Client: The target is a DUF4404 domain-containing protein from an Oceanospirillaceae bacterium.

Target sequence: METQKLQELLGQLHSELAEHQIDDPKVQQQLQTLLLDIQNQVTGSQQTQLPQAQNASDFAILLSAQFPRLSSTIREIADQLGKMGI

Starting minibinder: SRDERLLREFRRHIRGAKEFVKYFAGEPGMEEVREAFKEYRKAAREFERRVRRGEDVEDAAEEVKRKRKKANDAQLELLMRRRRRRAAAS

In silico complex, binder last:
């Protein structure tokens, strides 16, 4: 199911963040905020218009040069969110 | 060498910054991002010049790192502003 694929990607992002130390604490904080917001929408905590696919795409662009693996995972998450209407 | 590794790192980041500027070209606030990237590119060119000439690079390396931080901060602020606008519209 689409939710199961999203949970797998979020788990993968968690693992990659643990492997890669983003040495800019502002970037790290905002990425963790994005992850929390996505998880909250998936659990049904928010029932409003869903901007998270666009937010994730923005971050993928930001990270693409220095953290290509993280960027790729985030892009897959954005793709999945778009399919789910989130 | 450390200096060559730093050069590759700066070049990669500058390549990403160019893509960022293309993607967000019409976004309000991009003026600050473009100015920060201009200063970053200028500092990186000076660092590269000193590496090629075998000169002392310490001051130039610190300047590139300082300008990189300013460029990263400008990019992140742009994204945070976009995120806030989306949240307000939803």
């Amino acid at each position: 199911m689409e939710t199961q694929k999203l949970q797998e990607l979020l788990g993968q992002l968690h693992s990659e963040l643990a492997e890669h130390q983003i040495d800019d604490p502002k970037v790290q904080q905002q990425l963790q905020t994005l992850l929390l917001d996505i998880q909250n929408q998936v659990t049904g905590s928010q029932q409003t218009q869903l901007p998270q696919a666009q937010n994730a795409s923005d971050f993928a662009i930001l990270l693409s040069a220095q953290f290509p693996r993280l960027s790729s995972t985030i892009r897959e998450i954005a793709d999945q969110l778009g399919k789910m209407g989130i | 060498s450390r200096d060559e590794r730093l050069l590759r790192e700066f070049r990669r980041h500058i390549r990403g910054a160019k893509e960022f500027v293309k993607y967000f070209a019409g976004e309000p606030g991009m003026e600050e991002v473009r100015e920060a990237f201009k200063e970053y590119r200028k500092a990186a060119r000076e660092f590269e010049r000193r590496v090629r000439r075998g000169e002392d690079v310490e001051d130039a390396a610190e300047e590139v790192k300082r300008k990189r931080k300013k460029a990263n901060d400008a990019q992140l602020e742009l994204l945070m502003r976009r995120r806030r606008r989306r949240a307000a519209a939803s």

All structures and binding outcomes here are predicted, not measured.

Is R86T, in the binder's helix 3, a gain-of-affinity mutation?

Consultant: No, it reduces predicted affinity. R86 lies against the target's P51 and Q54, hydrogen-bonds to Q54 and N55, and forms a salt bridge with D58. Threonine keeps only the P51 contact. Its short, branched side chain may suit this helical position poorly, so the lost bonds need not be the cause.

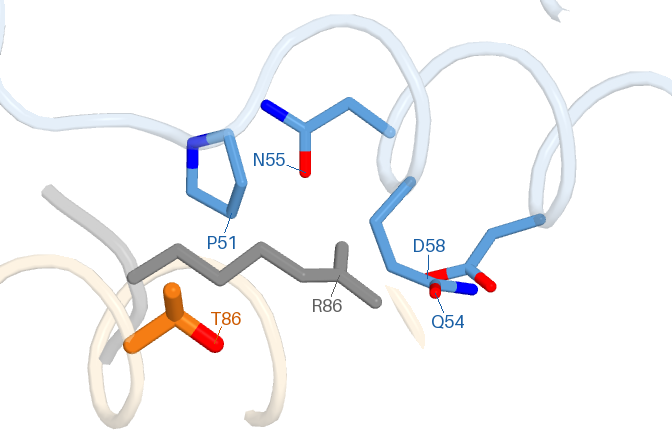
R86T near target P51, Q54, N55 and D58, with the old side chain gray, the new one orange and target residues blue. Here and below, any dashes link polar atoms that lie close in one sampled model; the discussion ignores those that don't recur across predictions.

Client: Which direction does binding move with Y23H, in helix 1?

Consultant: Downward, in the prediction. Both rings rest on the target's I61, but histidine is smaller and more polar, and probably makes a poorer partner for that hydrophobic side chain.

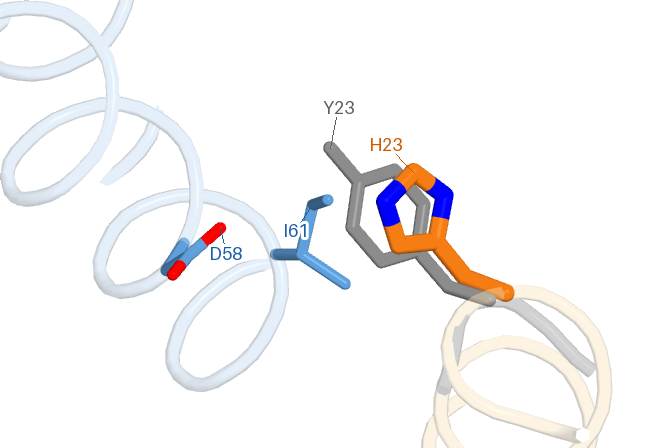
Y23H beside target D58 and I61.

Client: Comment on whether L79K/R83W/R86N, all in helix 3, favours or disfavours binding.

Consultant: It strongly disfavours predicted binding, and the pose shifts. L79 sits against the target's D58 and L62, whereas lysine leaves L62 and hydrogen-bonds to N55. W83 reaches target L50 and P51 but cannot keep the salt bridge to D37, and N86 finds no lasting partner. No single mutation can take the blame.

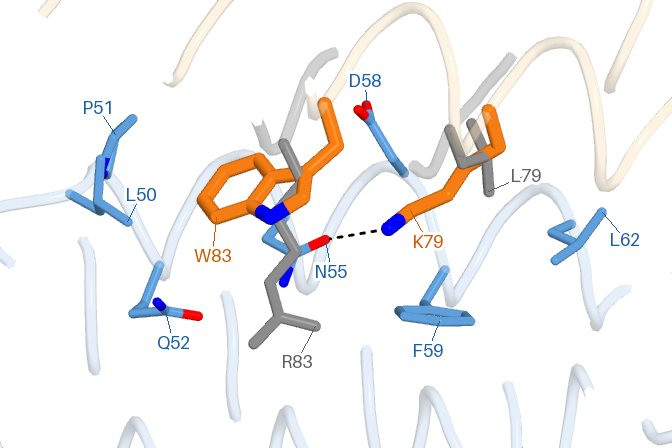
R83W and L79K among target L50, P51, N55, D58, F59 and L62.

Client: Imagine a design that differs from the best so far only by H13L/R83K/S90Q. How does its affinity compare?

Consultant: Predicted affinity is roughly unchanged. In helix 1, L13 meets the target's Q66 as histidine does. K83 gives up target L34 but preserves the D37 salt bridge, suggesting that either positive side chain can serve. The binder's loop residue 90 only grazes the target either way. The starting design remains the reference.

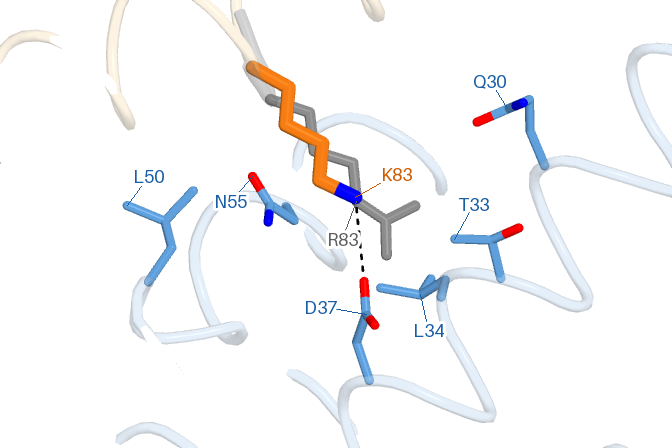
R83K near target L34, D37 and N55.

Client: How do you rate Y23F as a modification?

Consultant: Most likely neutral for predicted binding. Phenylalanine keeps the contact with the target's I61. Taken with Y23H, this suggests that a hydrophobic ring matters here and the hydroxyl is dispensable. The mutation is not carried forward.

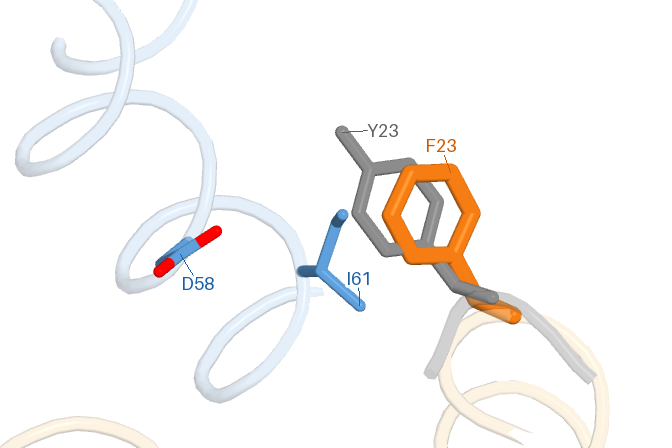
Y23F beside target D58 and I61.

Client: True or false: L76Q, in helix 3, makes a weaker binder.

Consultant: True, it is predicted to be much weaker. L76 nestles among the target's K26, V27, Q30 and F59. Glutamine instead hydrogen-bonds to target D24 and touches L62, while the salt bridge from binder D73 to target K26 disappears. A polar amide probably cannot replace leucine against nonpolar V27 and F59.

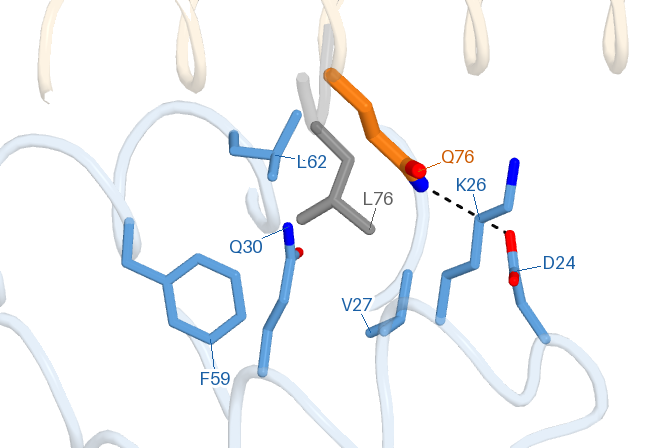
L76Q among target D24, K26, V27, Q30, F59 and L62.

Client: Does R12M/L76A/L79Y bring a gain in affinity?

Consultant: No, predicted affinity is about the same, and the mutations are not kept. In helix 1, M12 loses arginine's contact with target A65. A76 gives up leucine's packing and merely brushes target L62. However, Y79 adds target Q30 and F59 to its position's contacts with D58 and L62. The larger ring may cover some of the surface that L76 vacates, though no design tests it alone.

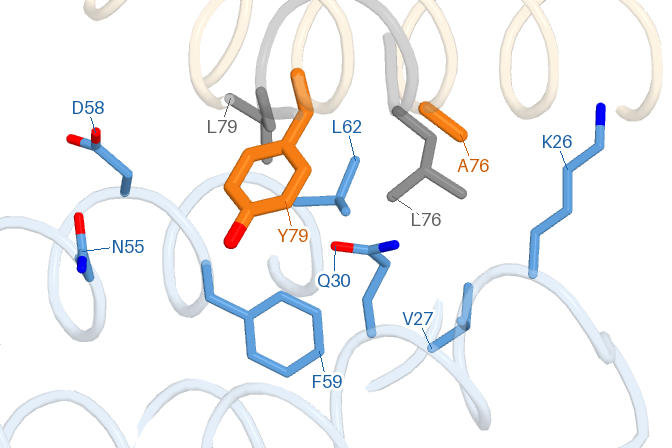
L79Y and L76A among target V27, Q30, D58, F59 and L62.

Client: Which way does binding move with R86L?

Consultant: Nowhere; predicted binding stays flat, and R86 stays. Leucine gives up the hydrogen bonds and the salt bridge to target D58, only skimming L50, so those bonds appear dispensable. A new salt bridge from binder E19 to target R75 may compensate, or leucine may simply suit a helix better than threonine does.

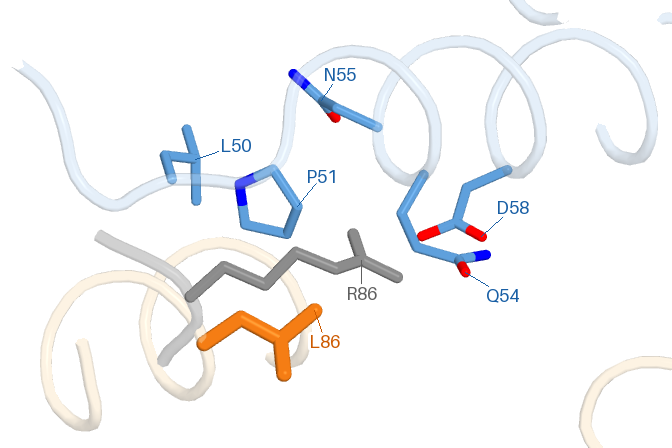
R86L near target L50, P51, Q54, N55 and D58.

Client: Does R82Y, in helix 3, favour or disfavour binding?

Consultant: It disfavours predicted binding by a wide margin. R82 lies against the target's D58 and pairs with its negative charge, while uncharged tyrosine hardly contacts it. Binder Y23 gains a hydrogen bond to D58, but binder F24 and L76 lose some packing. The charge pair probably helps hold the helix in place.

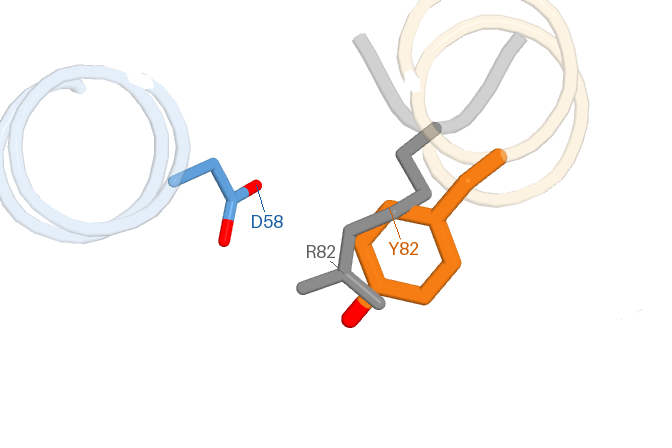
R82Y beside target D58.

Client: Suppose the only change is R86Y. How does affinity compare?

Consultant: It is predicted to be lower than the reference. Tyrosine trades arginine's contacts for packing against target L50, and the binder's M80 loses its contact with target Q30. Since leucine is tolerated here, the missing charge alone cannot explain this; the bulky ring may disturb its neighbours.

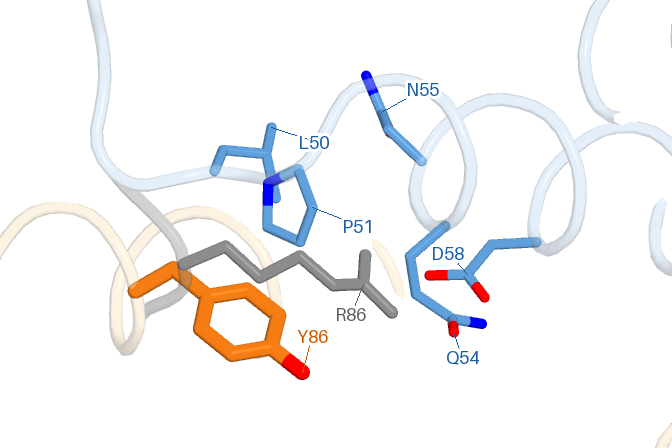
R86Y near target L50, P51, Q54, N55 and D58.

Client: Rate R12F as a modification to binding.

Consultant: Most likely harmful, according to the prediction. R12 leans on the target's A65, while phenylalanine moves to the target's P68. Helix 3 of the binder also loses contacts with target K26, Q30 and L62. The ring may gain its new contact at the expense of the fit elsewhere.

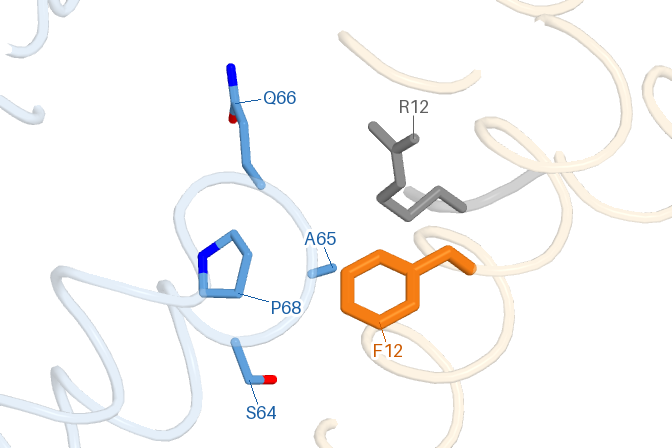
R12F near target S64, A65, Q66 and P68.

Client: True or false: H13K/R68H/R83K weakens binding.

Consultant: False, predicted binding strengthens, making this the best design so far. K13 has less contact with target Q66 than histidine does, while H68 in helix 3 brushes Q66, where arginine has no steady partner. K83 keeps the salt bridge to target D37.

Elsewhere, binder E19 and N72 gain hydrogen bonds to target S64 and D24 respectively, and binder L79 reaches target F59. The benefit may be indirect, and no mutation can be credited alone, particularly as R83K also appears in a neutral design.

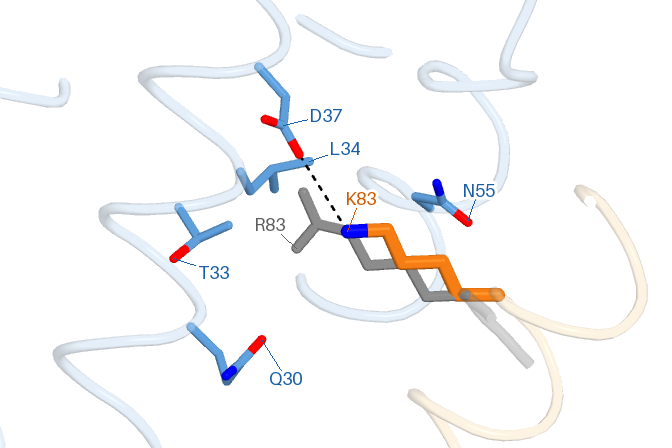
R83K among target Q30, T33, L34, D37 and N55.

Client: On that background, is K69R, in helix 3, a gain-of-affinity mutation?

Consultant: Yes, predicted affinity improves, and it joins the best design so far. Lysine and arginine both make only glancing contact with the target's D24, so the contacts do not explain the gain.

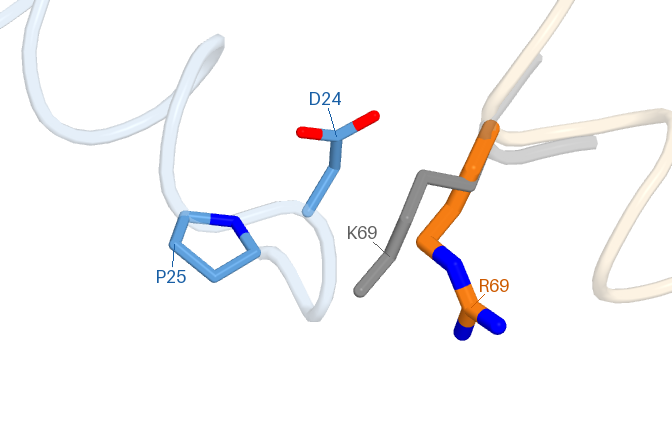
K69R near target D24 and P25.

Client: Which direction does binding take with K13Q?

Consultant: Downward, as modelled, so K13 stays. Lysine grazes the target's Q66, and glutamine grazes both A65 and Q66. Binder R12 also regains its contact with A65. These small changes offer no clear reason for the decline.

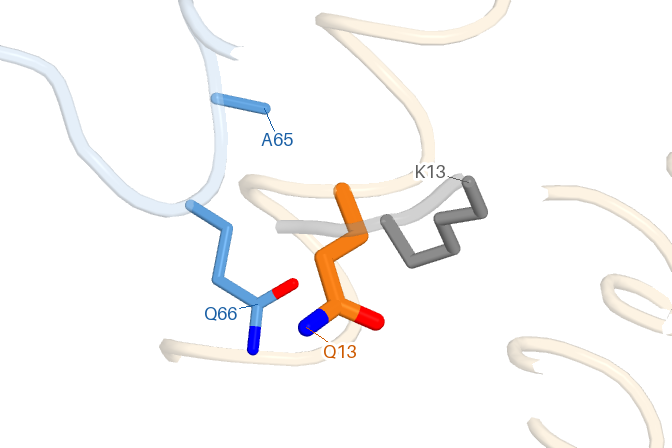
K13Q beside target A65 and Q66.

Client: Comment on whether L7A/E9S/H68Y favours binding.

Consultant: It disfavours predicted binding. In helix 1, position 7 has no stable target contact either way, and S9 loses glutamate's faint touch on target Q66. Y68 skims Q66 as histidine does. Binder N72 and L79 come away from target V27 and F59 respectively, which may matter more, but the three mutations' effects cannot be separated.

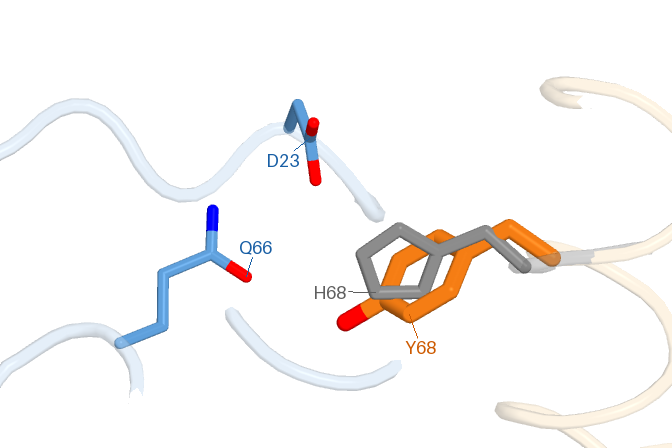
H68Y near target D23 and Q66.

Client: Imagine the best design so far with E9R/F20L/L79N. How does its affinity compare?

Consultant: Expected affinity is far lower. No reliable bound arrangement emerges, so the new contacts are unknown. Beforehand, E9 grazes target Q66, F20 in helix 1 rests on target L62, and L79 covers target D58, F59 and L62. Shrinking one hydrophobic side chain and making another polar plausibly undermines that patch, though the charge reversal could contribute too.

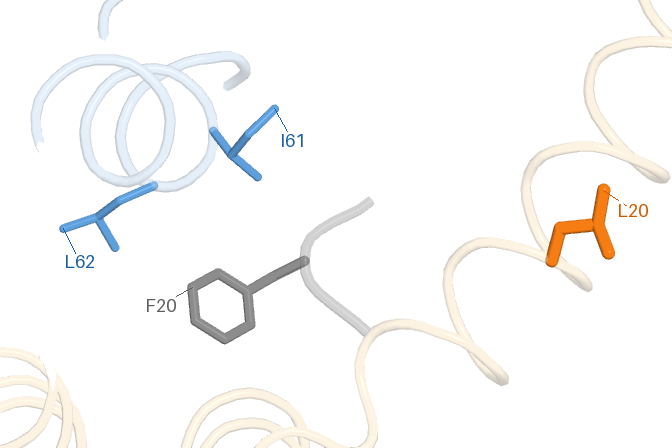
F20L laid onto the earlier design's pose, beside target I61 and L62.

Client: Which design is best overall?

Consultant: The one carrying H13K/R68H/K69R/R83K, which is predicted to bind better than the start and has a confidently modelled interface.

Final sequence: SRDERLLREFRRKIRGAKEFVKYFAGEPGMEEVREAFKEYRKAAREFERRVRRGEDVEDAAEEVKRKHRKANDAQLELLMRRKRRRAAAS

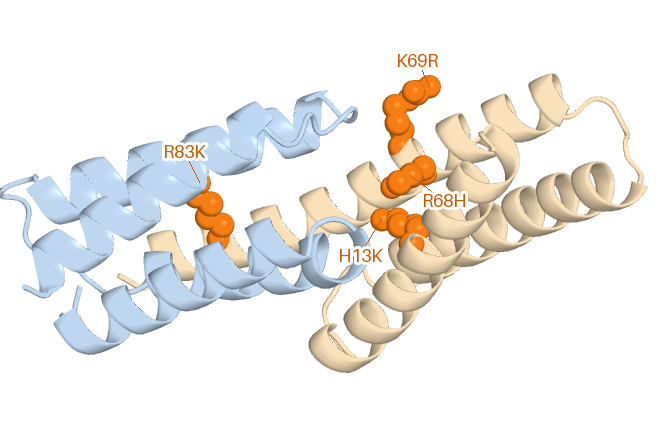
The whole final complex, with the target pale blue, the binder pale orange and side chains that differ from the start as orange spheres.

Client: What does this target want from a binder?

Consultant: The predictions favour hydrophobic cover for the target's V27, F59, I61 and L62, supplied by the binder's F20, Y23 and F24 in helix 1 and L76, L79 and M80 in helix 3. Position 23 accepts tyrosine or phenylalanine. Alanine at 76 is tolerated in a combination that includes tyrosine at 79.

Around that patch, they favour complementary charges: binder R82 against target D58, lysine or arginine at 83 against target D37, and binder D73 near target K26, although that last pair is also lost in neutral designs. Binder E19 and N72 add hydrogen bonds, and position 86 accepts arginine or leucine. K13, H68 and K83 are favoured as a set, with R69 adding a gain of its own.

In the binder, the predictions argue most strongly against glutamine at 76, tyrosine at 82 and the combinations placing lysine or asparagine at 79. They also disfavour histidine at 23, phenylalanine at 12, glutamine at 13, and threonine or tyrosine at 86.